# Designing a minibinder against a Streptomyces AMP-binding protein

A phenylalanine on a target helix stands out in this site, where the starting binder meets it with two valines and a threonine. The target is an AMP-binding protein from Streptomyces sp. NRRL S-1022, possibly just one domain, and the binder has 93 residues.

Target: VPREVTRSPEEFLDLLVEQRVTVLSQTPSAFRSLVSAAASGDERIDRLALRSVVFAGEKLEFGELRPWVQRLGLDRPALVNMYGIT

Starting binder: SSSNLIIFPKRPVVVGGNPTFAVTVPDDITEEEESLIIQILAIMLEIMESGRSPKYRKALRDFVKKNKDLLKTSKNLKKFAKSVKKFRKMISQ

The two are predicted to dock like this:
Amino acid sequence: VPREVTRSPEEFLDLLVEQRVTVLSQTPSAFRSLVSAAASGDERIDRLALRSVVFAGEKLEFGELRPWVQRLGLDRPALVNMYGIT
Amino acid sequence: SSSNLIIFPKRPVVVGGNPTFAVTVPDDITEEEESLIIQILAIMLEIMESGRSPKYRKALRDFVKKNKDLLKTSKNLKKFAKSVKKFRKMISQ
């Protein structure tokens, strides 16, 4: 499958549920849509199978994750910061 | 060894203009295997976001596409992780 497919935030959330995605790697910028869905009470968030979310490519500002953590906690999914400070 | 350690969505996904890597792994994955997967996905995302060498970004996508079946076993997972780390080091020089 050579071509990338652009997904809206809603289509992406559906994909995560349907494909039972367990490990997700996104920039913090891309992850903001899932944080917004969690903050707004989107029921699909409760059906996620995520075990880990991996942040890379951009600096992570932990305050941006607060609505996500308030709804889902820190254990499942684990939130892993892999952004290197060089 | 498991026959399907990592399952990619059928198409790579871009969300809001940002690359995204998403995989499904078995519930019985080991901590070592999950750590390697996390490292691999983080490195791939870092390369895709750097934008500093478009030909290396394309080369990485082609490398991942050609080799994604190697992510199906723990042994090949270590080899793939080493290859991606070497690739990153090469493009950062």

All structures and binding effects here are computed, and however plausible, none has been measured. Each trial swaps binder residues in the reference, the best design so far.

## The first helix

Trial 1. What does E49S do in the binder's first helix?

Result: It is predicted to be neutral, so the reference stays. Glu49 lies against target Thr27 and Gly57, close to the like-charged Glu58. Serine removes that charge but hardly reaches the surface, and the two effects may cancel.

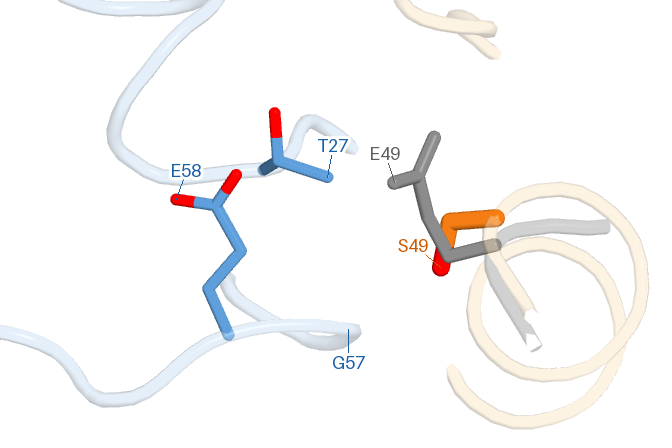
E49S near target Thr27, Gly57 and Glu58, with the old side chain gray, the new one orange and target residues blue. In every panel, a dashed line is a polar contact in that particular model; some don't hold up in repeat predictions, and the text doesn't count them.

Trial 2. How does E34K+I38M fare in the same helix?

Result: The prediction is again neutral. Lys34 gives up the salt bridge to target Arg51 and the hydrogen bond to Ser52, while Met38 keeps target Val54 but leaves Met82. These contacts seem dispensable, unless one swap compensates for the other.

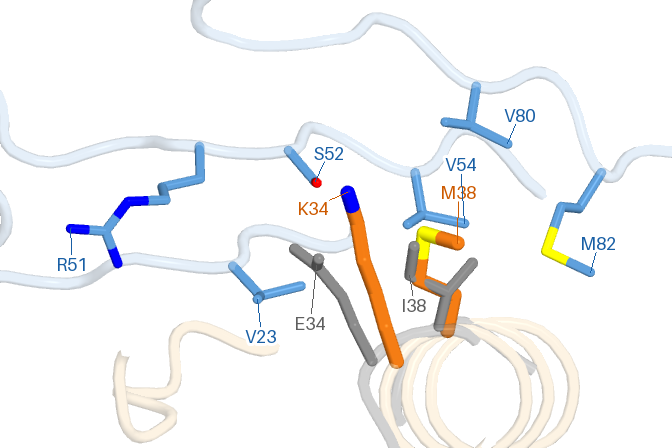
E34K+I38M with target Arg51, Ser52, Val54 and Met82.

Trial 3. What follows from L45Y+K65V, one swap in each of two helices?

Result: The pair is predicted to be strongly deleterious. Leu45 nestles against target Gln26, Thr27 and Ala56; tyrosine trades Gln26 for Gly57, and packing elsewhere on target Phe12, Val23 and Met82 disappears. The ring may be too bulky, though Val65 also loses a faint contact with target Val1.

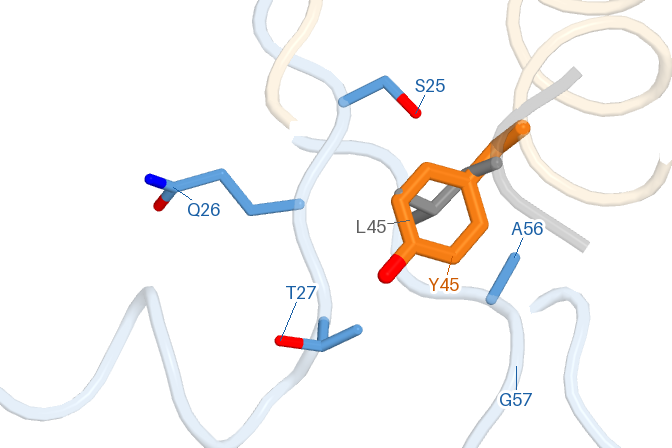
L45Y with target Gln26, Thr27, Ala56 and Gly57.

## The strands and their surroundings

Trial 4. What about V14W+R61K, in the first strand and second helix?

Result: A neutral effect is predicted. Trp14 retains the backbone pairing with target Val5 and Arg7 and adds a hydrogen bond to Glu4, but binder Pro12 loses its contacts, perhaps offsetting the gain. Lys61 drops only a marginal contact.

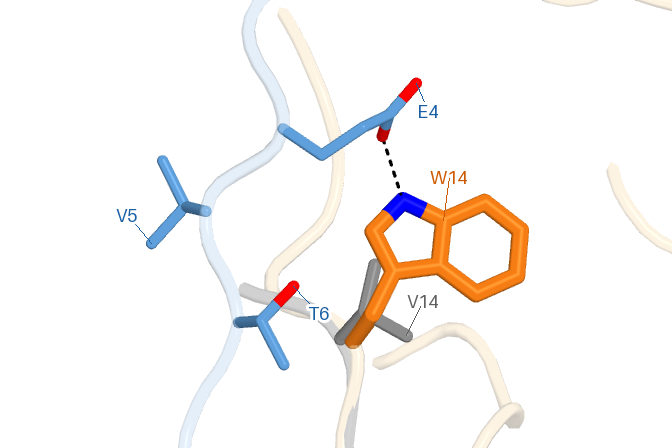
V14W beside target Glu4, Val5 and Thr6.

Trial 5. How does I29N+I37L, in a loop and the first helix, compare?

Result: It is predicted to be deleterious. Leu37 packs more fully on target Val23, while Asn29 loses a glancing contact with target Arg51. That hardly explains the setback; Ile29 may support the binder's own fold.

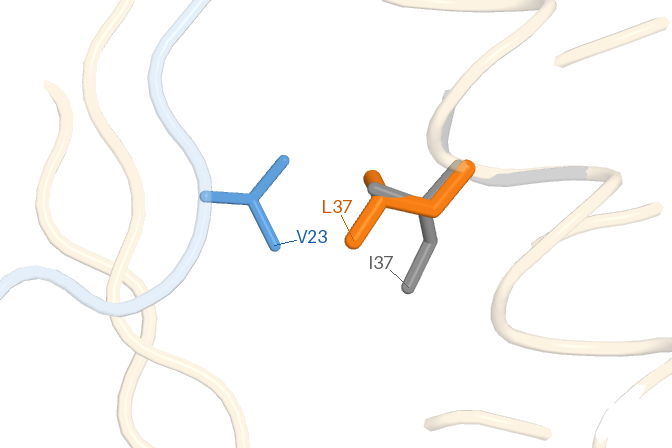
I37L beside target Val23.

Trial 6. What does N18F+Q39N do to the second strand and first helix?

Result: The predicted effect is deleterious. Phe18 keeps target Ala30 and adds Ser29, and position 39 still only grazes target Met82. Binder Pro12 leaves target Glu4, but the contacts offer no clear cause.

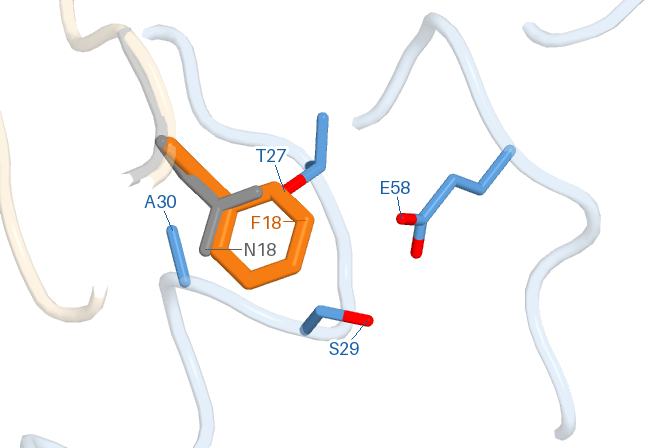
N18F with target Ser29 and Ala30.

Trial 7. What happens with F21N alone, in the second strand?

Result: This swap is predicted to be strongly deleterious, and no reliable binding arrangement emerges. Phe21 pairs with target Ser25 through its backbone, which asparagine could also do. The large hydrophobic ring therefore probably holds the strand in position.

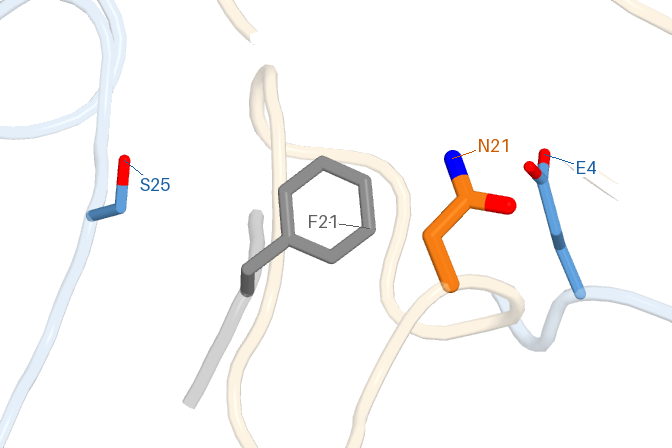
F21N laid onto the reference's pose, near target Glu4 and Ser25.

## Loops and the helix face

Trial 8. How does R11Q+E46R, in a loop and the first helix, fare?

Result: The combination is predicted to be deleterious. Gln11 still rests on target Val5. Glu46 only brushes target Gly57, whereas arginine hydrogen-bonds to the Ile85 backbone. Binder Ile38 loses target Met82, however, so the longer side chain may shift the helix.

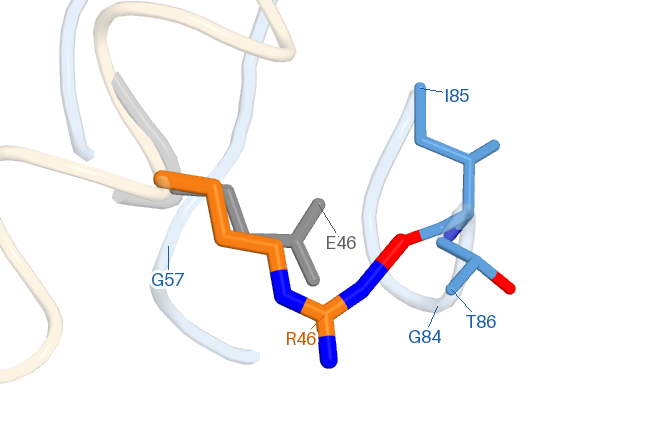
E46R with target Gly57, Gly84, Ile85 and Thr86.

Trial 9. What comes of I29E+E34D?

Result: A strongly deleterious effect is predicted. Asp34 preserves the salt bridge to target Arg51 but not the bond to Ser52, and Glu29 makes no lasting contact. Since trial 2 tolerates losing both bonds, suspicion falls on again replacing Ile29 with a polar residue.

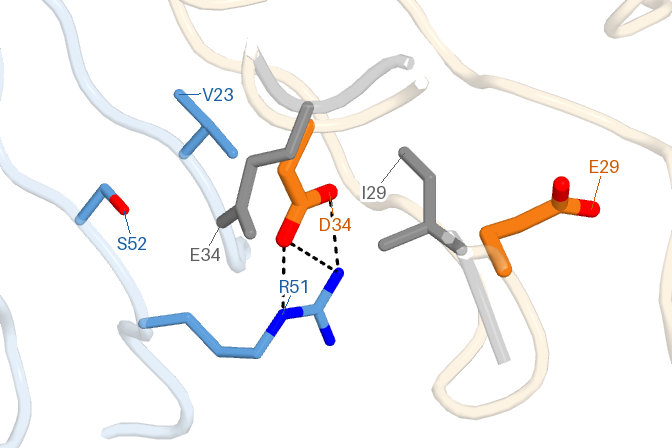
I29E+E34D with target Val23, Arg51 and Ser52.

Trial 10. And A42V+E46N, one helical turn apart?

Result: This pair is predicted to be strongly deleterious. Val42 still meets target Met82 and Asn46 bonds to the Gly57 backbone, but binder Glu34, Ile38 and Leu41 lose contacts with target Arg51, Met82 and Ser25, respectively. Branched valine may wedge the helix away, and both new residues are poorer helix formers.

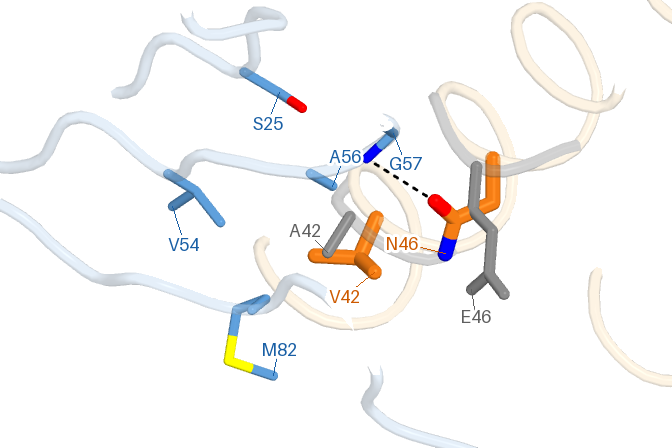
A42V+E46N with target Ser25, Gly57 and Met82.

Trial 11. What does L45F+E49N do farther along the helix?

Result: Here too the prediction is strongly deleterious. Phe45 adds target Ser25 and Gly57 to leucine's contacts, yet Asn49 leaves the surface and packing on target Val23 and Met82 goes, as with tyrosine. Trial 1 tolerates weakened contact at 49, making the ring the likelier cause.

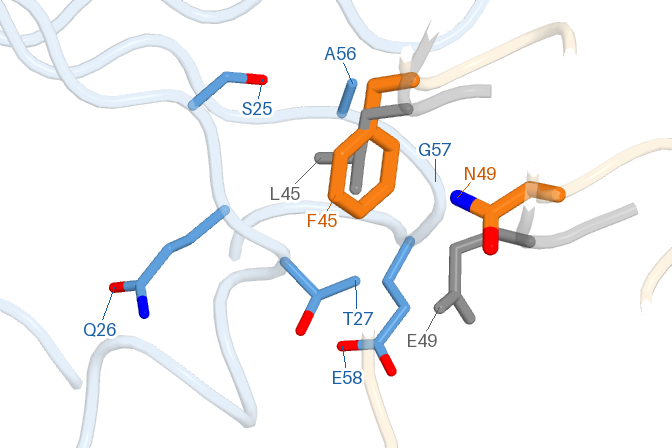
L45F+E49N with target Ser25, Gln26, Thr27, Ala56 and Gly57.

## Around the strand pairing

Trial 12. How does V13I+T24K, in the first strand and a loop, compare?

Result: It is predicted to be beneficial and becomes the reference. Ile13 leaves target Arg7 and Phe12, only skimming Val5. Lys24 stays against target Arg20 but loses threonine's hydrogen bonds to the Gln19 and Arg20 backbone. The gain may come from new packing elsewhere, on target Thr22, Ala56 and Ile85; neither swap can be credited alone.

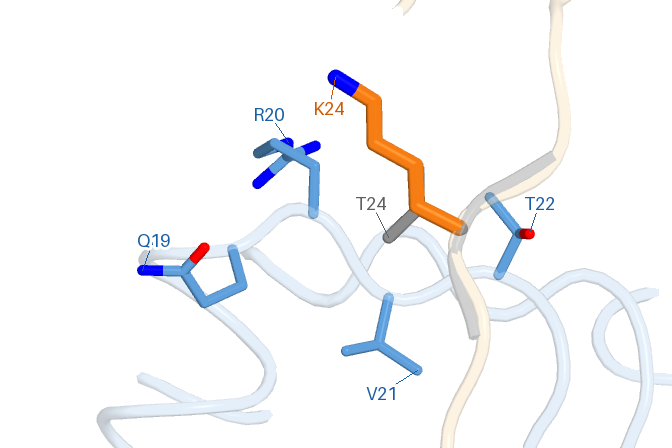
T24K with target Gln19, Arg20, Val21 and Thr22.

Trial 13. What does V14F do on this reference?

Result: The swap is predicted to be deleterious. Phe14 keeps the backbone pairing but loses valine's packing on target Glu4. Binder Glu46 also lets go of target Ala56 and Gly57, suggesting that the whole binder shifts.

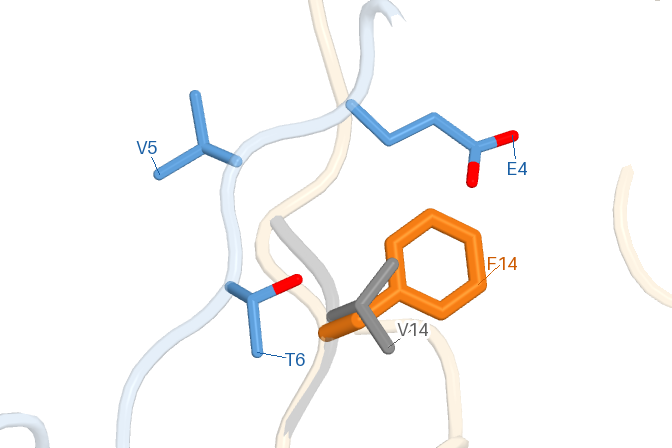
V14F beside target Glu4, Val5 and Thr6.

Trial 14. What about I6V+F21L, in a loop and the second strand?

Result: The outcome is predicted to be deleterious. Position 6 stays clear of the target, and Leu21 maintains the backbone bond to target Ser25, but packing on Thr22, Ala56 and Ile85 is lost. Leucine may replace the ring's support better than asparagine does, though incompletely.

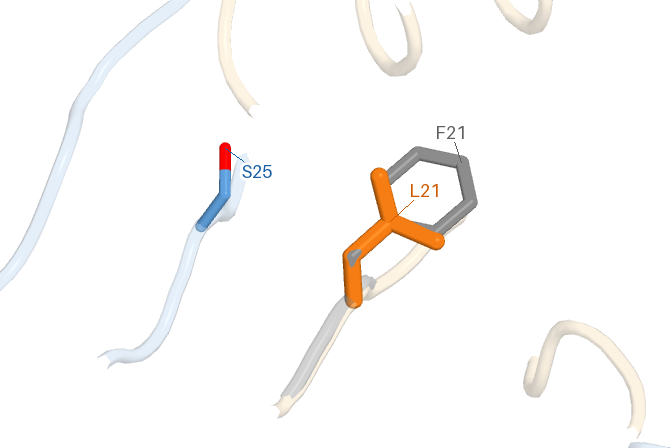
F21L beside target Ser25.

## Both helices and the first strand

Trial 15. How does Q39I+L45D fare in the first helix?

Result: These swaps are predicted to be strongly deleterious. Asp45 hydrogen-bonds to target Ser25 and the Gln26 backbone but abandons Thr27 and Ala56. Position 39 has little contact either way. Burying a charge in leucine's place probably costs more than the bonds repay.

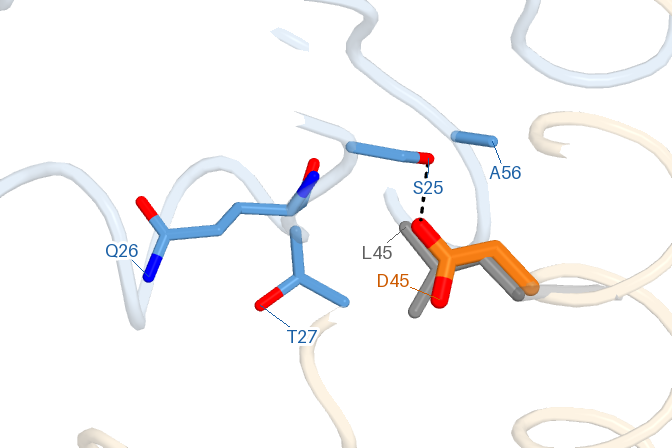
L45D with target Ser25, Gln26, Thr27 and Ala56.

Trial 16. What follows from R11F+Y56D, in a loop and the second helix?

Result: A beneficial effect is predicted, and both swaps enter the reference. Phe11 packs on target Arg3, which the like-charged arginine scarcely reaches. Asp56 keeps tyrosine's contact with target Thr86 and adds a hydrogen bond, while binder Gln39 and Ala42 settle against target Ile85. Either swap could be responsible.

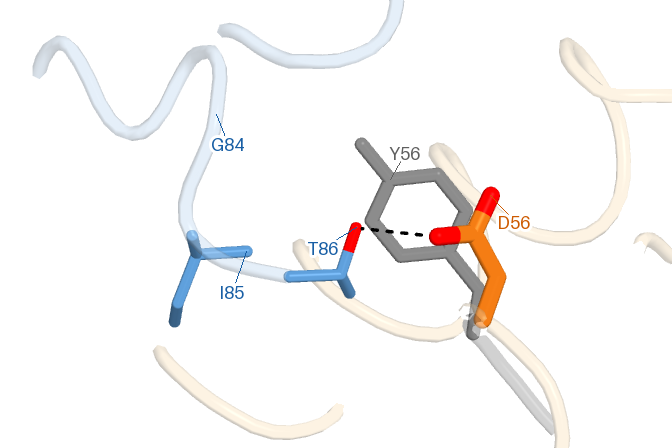
Y56D with target Gly84, Ile85 and Thr86.

Trial 17. What does V14F do now?

Result: This time it is predicted to be beneficial and is carried forward. Phe14 retains target Glu4 and the backbone pairing and adds Thr6, while binder Lys10 and Val15 gain target Val5 and Pro9. Only R11F+Y56D separates this background from that of trial 13, so nearby Phe11 may help the ring fit.

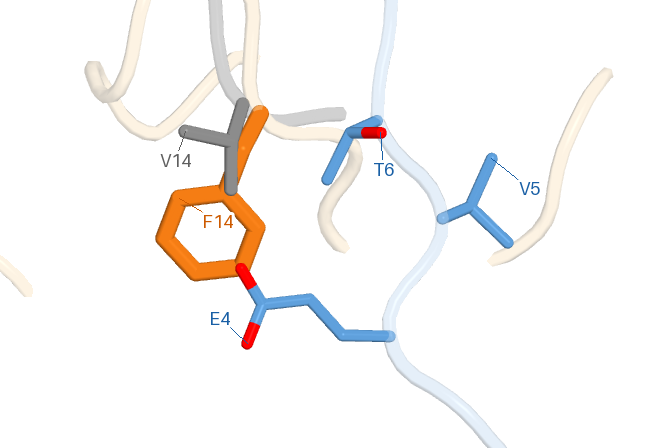
V14F with target Glu4, Val5 and Thr6.

Trial 18. How does F14V+E46K compare?

Result: It is predicted to be deleterious. Val14 loses the packing on target Glu4 and Thr6. Glu46 rests on target Ala56 and Thr86 and bonds to the Gly57 and Gly84 backbone, whereas lysine only grazes Thr86. Both losses probably contribute.

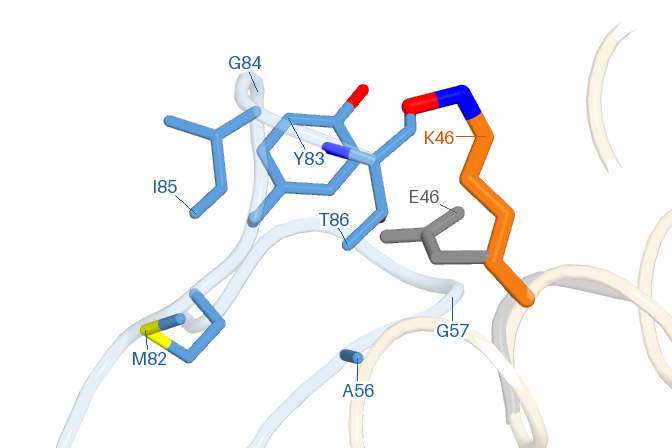
E46K with target Ala56, Gly57, Gly84 and Thr86.

## What this target wants

The best design comes from trial 17. It carries R11F+V13I+V14F+T24K+Y56D and is predicted to bind far better than the start, with a confidently modelled interface.

Final binder: SSSNLIIFPKFPIFVGGNPTFAVKVPDDITEEEESLIIQILAIMLEIMESGRSPKDRKALRDFVKKNKDLLKTSKNLKKFAKSVKKFRKMISQ

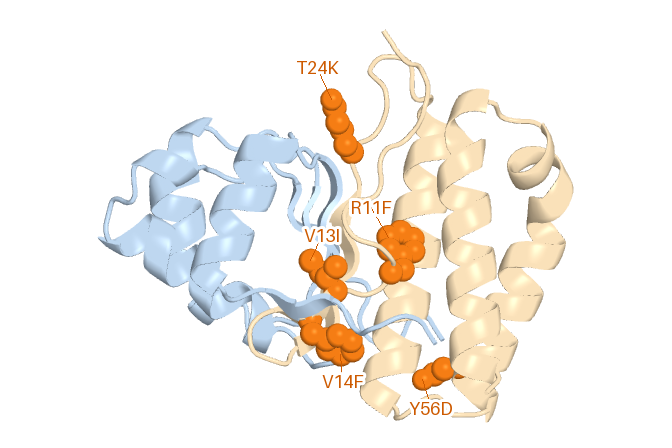
The final complex, with the target pale blue, the binder pale orange and side chains that differ from the start as orange spheres.

The predictions favor backbone pairing along two target segments: binder positions 14 and 16 with target Val5 and Arg7, and positions 21 and 23 with target Thr22, Val23 and Ser25. Binder Val15 and Thr20 cover target Phe12. Phenylalanine is favored at 21, and at 14 once Phe11 and Asp56 are present.

In the helices, the predictions favor small Ala42 against target Met82 and Ile85, aliphatic Leu45 against Thr27 and Ala56, Glu46 bonding to the target backbone, and Asp56 bonding to target Thr86. Binder positions 34, 38 and 49 appear more forgiving.

They disfavor asparagine at 21 and, on the less certain evidence of paired swaps, rings or a negative charge at 45, valine at 42, polar residues at 29 and replacing Glu46. An extra local contact seems worth little when the rest of the interface loosens.